# Mutating a minibinder against shikimate kinase

The target is shikimate kinase from Bacteroidota.

Target sequence: MRIFLIGYMGSGKTTLGRKLAYILQHQFIDLDQYIEEQEGRTISQIFEEDGEDYFRKLERVYLHKIIDQDDVVISTGGGTPCFFDNMDQMNKYGKTIYINMHPKALLPRLLSSQSTRPLLAGKDEKGMLDYVFKTLRSREQYYHKAEKVVTGYNLTARKLEKFCCRED

Starting binder: QNFGEDDENSEKRQELQIETLLEFYRALVRLKEQGASKEELVAFAKQFARDNAAKFGPEPAESYRLMRDILRRVAQ

In silico complex, binder last:
Amino acid sequence: MRIFLIGYMGSGKTTLGRKLAYILQHQFIDLDQYIEEQEGRTISQIFEEDGEDYFRKLERVYLHKIIDQDDVVISTGGGTPCFFDNMDQMNKYGKTIYINMHPKALLPRLLSSQSTRPLLAGKDEKGMLDYVFKTLRSREQYYHKAEKVVTGYNLTARKLEKFCCRED
Amino acid sequence: QNFGEDDENSEKRQELQIETLLEFYRALVRLKEQGASKEELVAFAKQFARDNAAKFGPEPAESYRLMRDILRRVAQ
Repeated sequence: MRIFLIGYMGSGKTTLGRKLAYILQHQFIDLDQYIEEQEGRTISQIFEEDGEDYFRKLERVYLHKIIDQDDVVISTGGGTPCFFDNMDQMNKYGKTIYINMHPKALLPRLLSSQSTRPLLAGKDEKGMLDYVFKTLRSREQYYHKAEKVVTGYNLTARKLEKFCCRED
Repeated sequence: QNFGEDDENSEKRQELQIETLLEFYRALVRLKEQGASKEELVAFAKQFARDNAAKFGPEPAESYRLMRDILRRVAQ
């Protein structure tokens, strides 16, 4: 089987993906880690030296290099589905699963912080949080192109196995 | 280590990532208030990314993209 895990950063794609691969006796590949290994640089260094546009080109190249491996679980970065034809290619080559754990659920807790004060240069934490969540929300449309959507809340690798391996 | 115990860990991980971005934003604003140049803010951002890499988790590219956006907004 080929299984691609998709979702927002911190949704557990890599942690659950590694455990799922162990259960299925499949290889596990974290695409971001694979890029770093092949480039001999961290993603931070790639962004710093070459910029995001170059990183997205590398991401496409390396996705294509691993996309047709058999018996693999691949965790993708939060941006991977949003660029080029990456989402279409993953859907063509395997099962895509969106682990839906939307960061907006964190917003009430983060906004309940005790101090709200004017920030220097006319910016504040609330405005920055709104920007971050707006940016992350714009990716939702790409994630919903996945073959399967599962909630990330209370998700275990055993539950994930049921969703990807059961015919119902 | 148990396979069935990760939902709270994922939410806590996502929370840590967002909180780390807030810490970055606060530090940048503080440095700019103290008169840091754009070059000094960029240097701080590079060091912050190195010092906090573990907090961004195993899929760090989106966090680094957001850090670049935050830096650009503060440093303009």

Every structure and binding effect described here is a computer prediction, not a measurement.

## Binder helices 1 and 3

The first mutant is L21P+R68V. Binder Leu21 grazes target Met9 and Met128, while Arg68 rests against target Phe47. The pair is expected to reduce affinity sharply, so the starting design remains the baseline. No reliable bound arrangement emerges. Proline may disrupt helix 1, though its effect cannot be separated from the valine's.

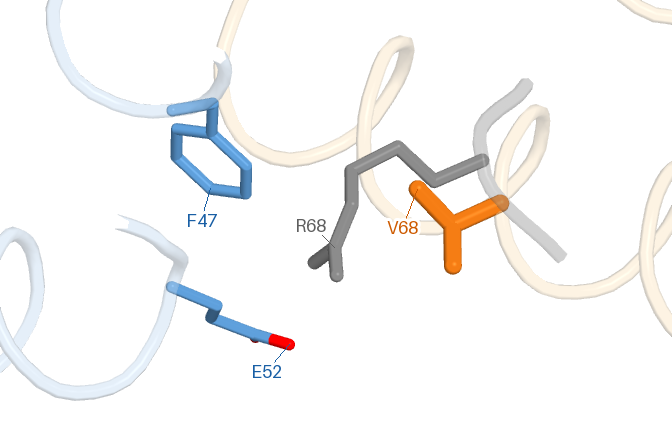
R68V beside target Phe47 and Glu52, with the old side chain gray, the new one orange and target residues blue. Each close-up shows one of several predicted models, with close polar atoms joined by dashes; the discussion ignores those that don't recur across predictions.

In I18Q+V74I, binder Ile18 starts against target Leu110 and Phe133, and Val74 has no consistent partner. A large reduction in affinity is expected, and the binder cannot be placed with confidence. Polar glutamine probably suits that hydrophobic patch poorly.

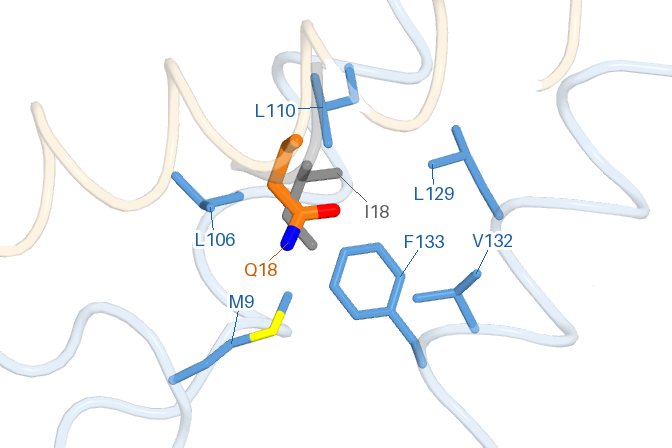
I18Q overlaid on the baseline pose, near target Leu110 and Phe133.

L22V+R26Y alters binder Leu22, which touches target Met128, and Arg26, which forms a salt bridge with target Glu125. This mutant is expected to reduce affinity greatly. Its placement is uncertain, but shortening the leucine and removing the charge could both loosen helix 1.

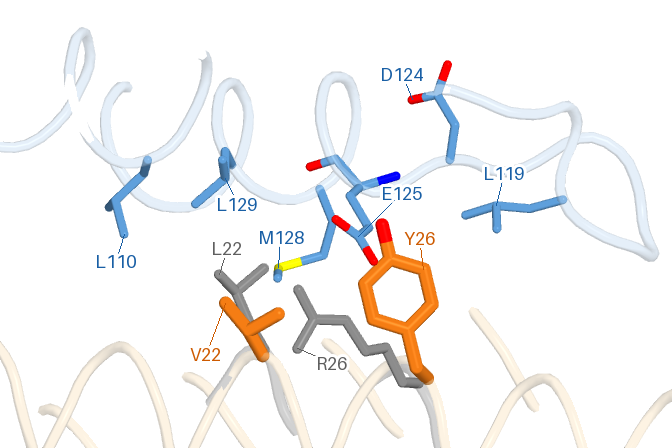
L22V+R26Y overlaid on the baseline pose, near target Glu125 and Met128.

Next comes Q14M+R68Q. Binder Gln14 hydrogen-bonds to the backbone of target Met9 and Met101 and touches Gly10 and Pro103; Arg68 lies on target Phe47. The mutant is expected to enhance affinity and becomes the baseline. Met14 nestles among target Gly10, Ser11, Met101, Pro103 and Leu106, while Gln68 retains the Phe47 contact. Broader nonpolar packing may outweigh the lost hydrogen bonds, although neither mutation is tested alone.

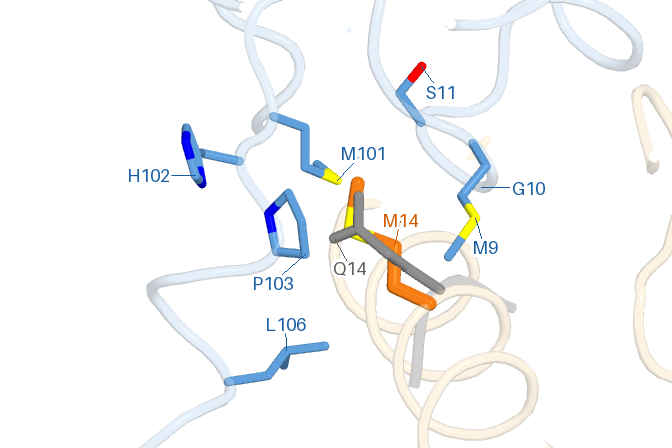
Q14M among target Gly10, Ser11, Met101, Pro103 and Leu106.

D7M+Q68I replaces binder Asp7, hydrogen-bonded to the backbone of target Asn154, and Gln68, beside target Phe47. Reduced affinity is expected, and the baseline stands. Both new side chains keep those neighbors, but methionine gives up the hydrogen bond, a plausible cost.

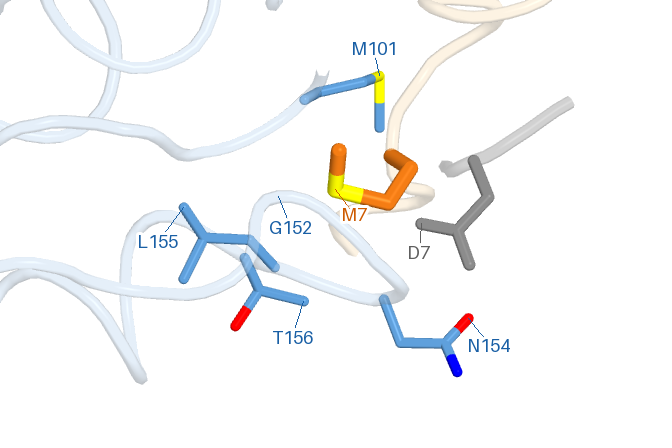
D7M near target Asn154, with the baseline binder overlaid on the new pose.

In E23H+R73P, binder Glu23 has no lasting target contact, whereas Arg73 leans on target Met128 and Tyr131. The pair is expected to reduce affinity and is dropped. His23 reaches target Leu119, but Pro73 loses the arginine's contacts and may distort helix 3.

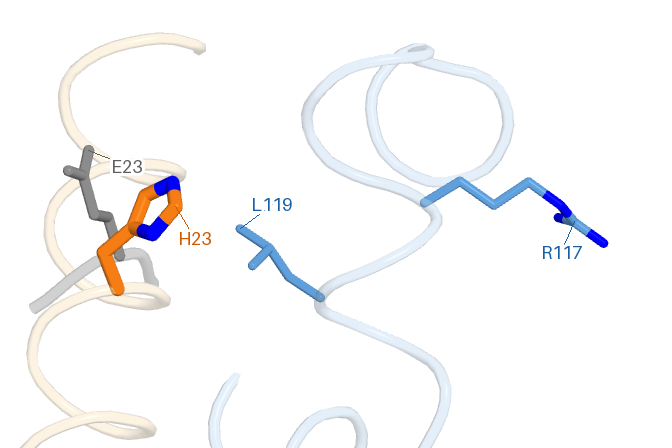
E23H near target Arg117 and Leu119.

Y25W+R65F changes binder Tyr25, which meets target Asp124, Glu125 and Met128, and binder Arg65, which touches target Phe47 and pairs with Glu52, close to the target's positive Arg56 and Arg139. Enhanced affinity is expected, making this the baseline. Trp25 contacts target Met128, Tyr131 and Val132, and Phe65 contacts target Phe47, Glu52 and Thr135. Aromatic packing and relief of charge repulsion may together repay the lost salt bridge.

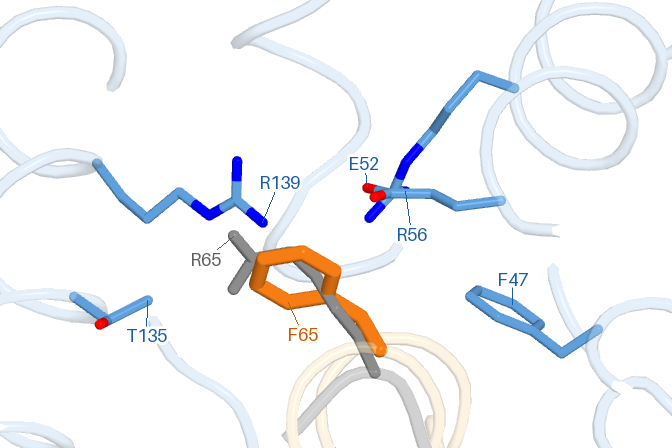
R65F among target Phe47, Glu52, Arg56, Thr135 and Arg139.

## Around the target's glycine-rich loops and Arg109

A49G+E59D involves binder Ala49, which only brushes target Ser44, and Glu59, which forms a salt bridge with target Lys13 and hydrogen bonds with target Thr14. It is expected to reduce affinity and is not kept. The shorter Asp59 preserves the bridge but loses Thr14 and approaches the target's negative Asp32. That repulsion could hurt, as could a flexible glycine within helix 2.

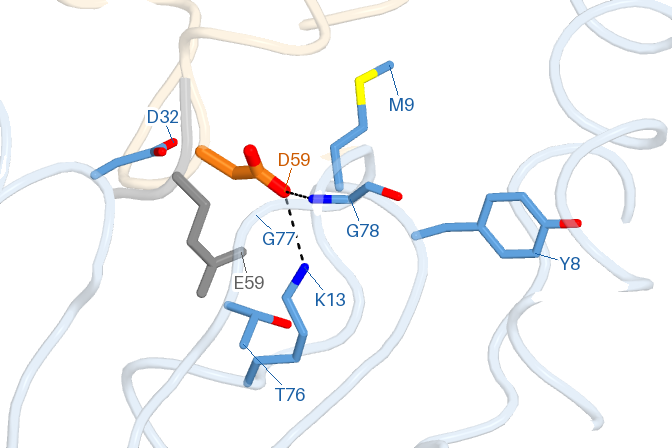
E59D near target Met9, Lys13, Asp32 and Gly78.

In R13M+E15S, binder Arg13 skims target Gly10, Gly12 and Thr15, while Glu15 pairs with target Arg109 and touches Leu110. Predicted affinity is essentially unchanged, and the baseline stays. Both replacements make only glancing contacts, suggesting that the Arg109 salt bridge is dispensable here.

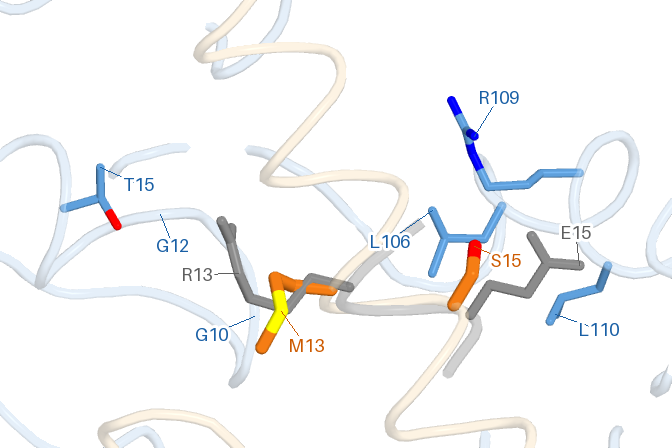
R13M+E15S near target Gly10, Arg109 and Leu110.

M14I+E15K changes that same glutamate along with binder Met14, which lies against target Gly10, Ser11, Met101 and Leu106. The combination is expected to reduce affinity and is set aside. The binder shifts, Ile14 reaches only target Met9 and Gly10, and Lys15 finds no stable partner. Branched isoleucine may fit less well than methionine, and target Arg109 may repel the lysine.

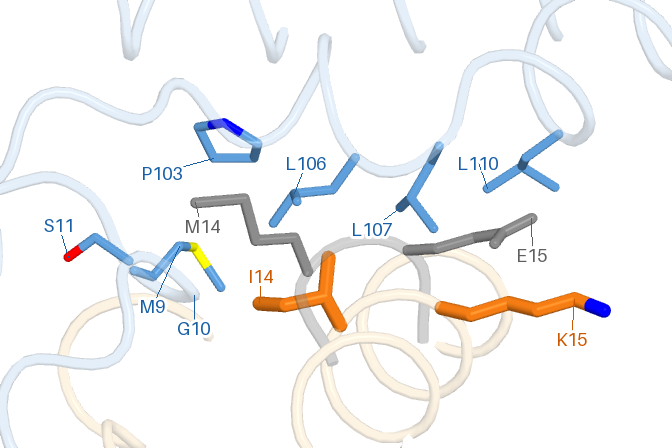
M14I+E15K near target Met9, Gly10, Leu106 and Leu110.

With D6N+E62N, two acids become amides. Binder Asp6 hardly reaches target Thr15 and Lys19; Glu62 sits against target Met9, Gly78 and Gly79 and bridges to Arg56 and Arg139. A steep reduction in affinity is expected, leaving the baseline in place. Asn6 gains hydrogen bonds to the target backbone, while Asn62 hydrogen-bonds to Arg139 but forms neither salt bridge. Losing the charge between two arginines is the likelier cause.

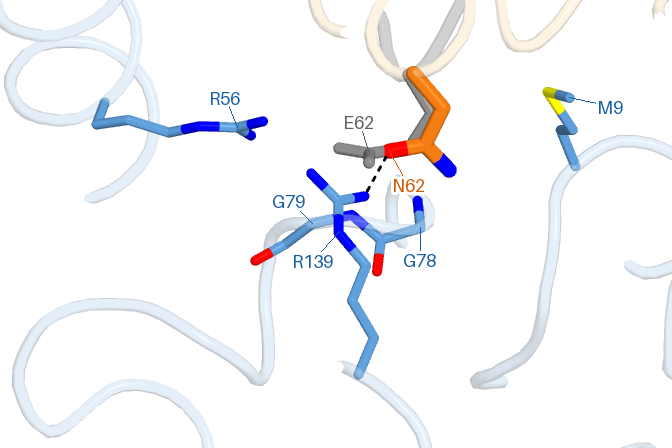
E62N among target Met9, Arg56, Gly78, Gly79 and Arg139.

I18Y+P58N replaces binder Ile18, against target Leu110 and Phe133, and Pro58, against target Thr14. This mutant is expected to enhance affinity and is carried forward. Tyr18 keeps both partners and adds target Met9 and Pro103, whereas Asn58 merely grazes target Asp30. The larger ring plausibly fills the hydrophobic patch better, though the altered loop may contribute.

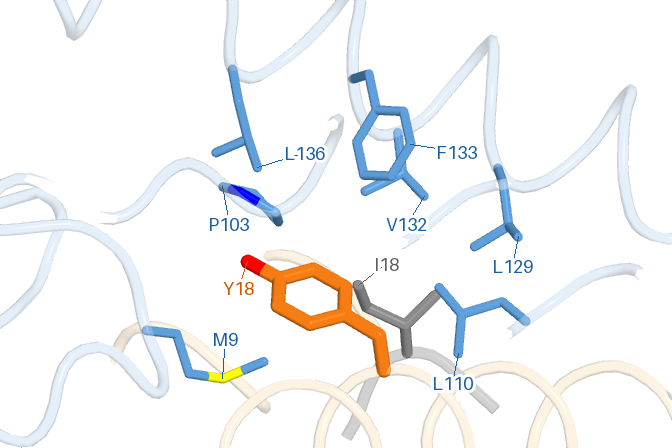
I18Y among target Met9, Pro103, Leu110 and Phe133.

## The Phe47 patch and the interface edges

In Q68R+D69S, binder Gln68 touches target Phe47 and hydrogen-bonds to Glu48, while Asp69 hydrogen-bonds to target Tyr131 and Thr135. Enhanced affinity is expected, and the mutant becomes the baseline. The restored Arg68 keeps Phe47 and forms a salt bridge with Glu48, absent in the starting design. Ser69 scarcely meets Tyr131. The new charge pair may explain the gain, perhaps helped by removing the neighboring acid.

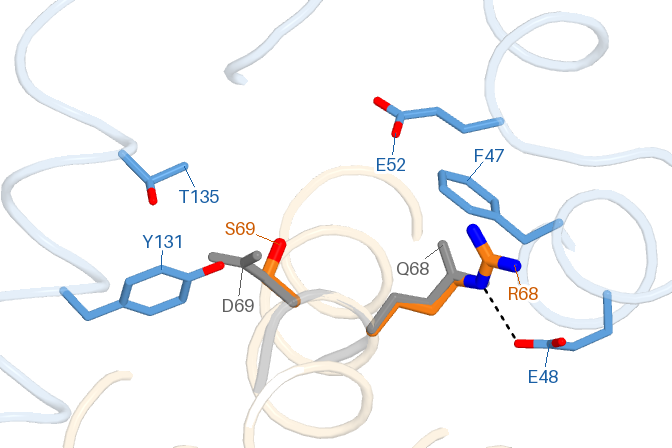
Q68R+D69S near target Phe47, Glu48, Tyr131 and Thr135.

E15I+R68Q alters two salt-bridging binder residues: Glu15, paired with target Arg109, and Arg68, paired with target Glu48. It is expected to reduce affinity greatly and is discarded. Ile15 touches target Leu110 and Gln68 stays on target Phe47, but both bridges vanish and binder Met14 loses some packing. Since earlier baselines carry Gln68, its cost may depend on the surrounding sequence.

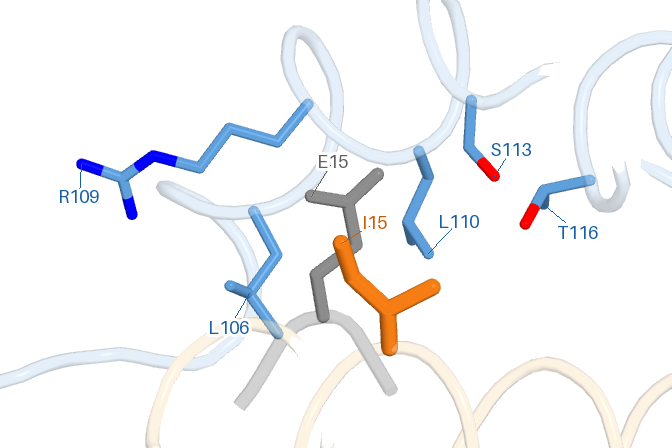
E15I near target Leu106, Arg109 and Leu110.

V29I+E33L centers on target Leu120, which binder Val29 contacts and Glu33 only brushes. Affinity is expected to stay about level, so the baseline holds. Ile29 keeps the contact and Leu33 has no regular partner, so the added hydrophobic surface probably buries little.

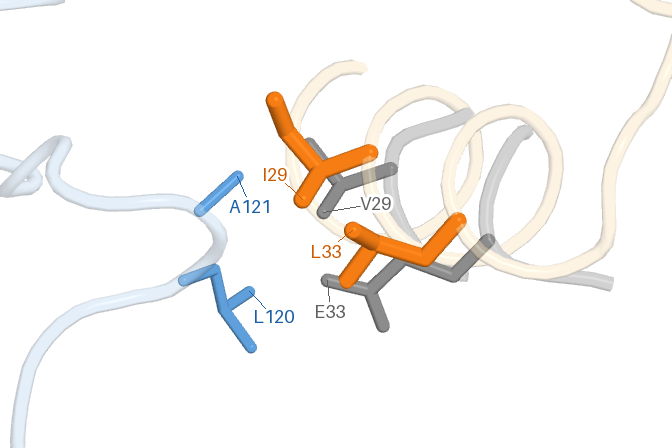
V29I+E33L beside target Leu120 and Ala121.

In F3L+N58Y, binder Phe3 rests on target Lys19 and Ile23, and Asn58 lightly touches target Asp30. Greatly reduced affinity is expected, and neither mutation is kept. The binder adopts a different pose, with Leu3 at target Lys148 and Tyr58 at target Lys104 and Tyr153. These contacts do not reveal which mutation upsets the original arrangement.

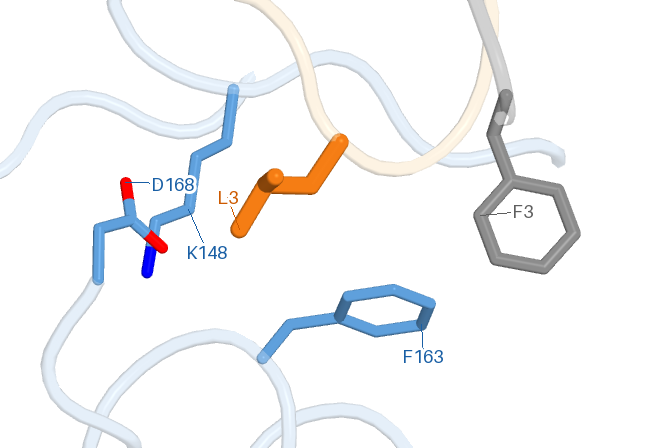
F3L near target Lys148, with the baseline binder overlaid on the new pose.

E15I+P60W changes binder Glu15, bridged to target Arg109, and Pro60, against target Asp32 and Ile43. Little change in affinity is expected, and the baseline remains. Ile15 meets target Leu106, Arg109 and Leu110; Trp60 lies along target Asp32, Gln33 and Glu36. This hints that R68Q contributes to the predicted loss in E15I+R68Q, although tryptophan could be offsetting a cost of E15I here.

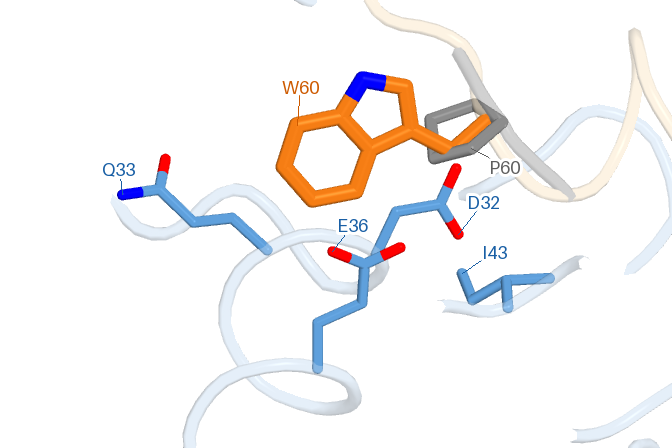
P60W near target Asp32, Gln33, Glu36 and Ile43.

## The whole interface

The best design carries Q14M+I18Y+Y25W+P58N+R65F+D69S, with position 68 back to arginine. Together these mutations are expected to enhance affinity greatly over the start, and the interface is modelled with confidence.

Final binder: QNFGEDDENSEKRMELQYETLLEFWRALVRLKEQGASKEELVAFAKQFARDNAAKFGNEPAESYFLMRSILRRVAQ

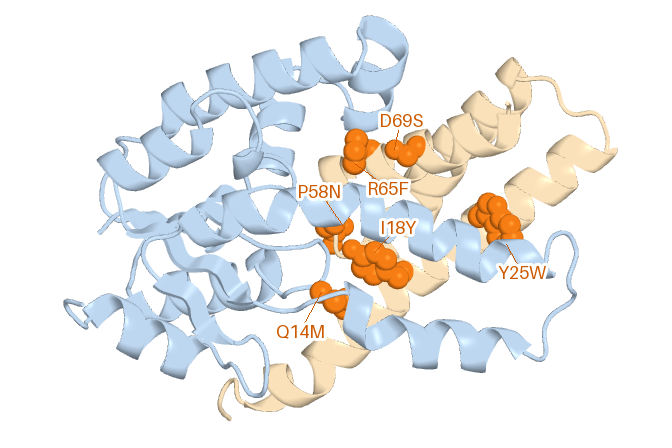
The final complex, with the target pale blue, the binder pale orange and side chains that differ from the start as orange spheres.

The predictions favor large, mostly nonpolar side chains along binder helix 1: methionine at 14 against target Met101, Pro103 and Leu106, tyrosine at 18 against target Leu110 and Phe133, and tryptophan at 25 against target Met128. On helix 3, they favor phenylalanine at 65 beside target Phe47. They also favor well-placed charges, with binder Glu59 at target Lys13, Glu62 at target Arg139 and Arg68 at target Glu48. Binder Phe3, Asp7, Leu22 and Arg26 appear worth keeping, while positions 13, 29, 33 and 60 look more tolerant, as does 15 in some combinations.

The predictions argue against proline within the helices at 21 or 73, glutamine at 18, shortening Glu59, neutralizing Glu62 and placing like charges together. Because every mutant carries two mutations, each single-position preference remains an inference.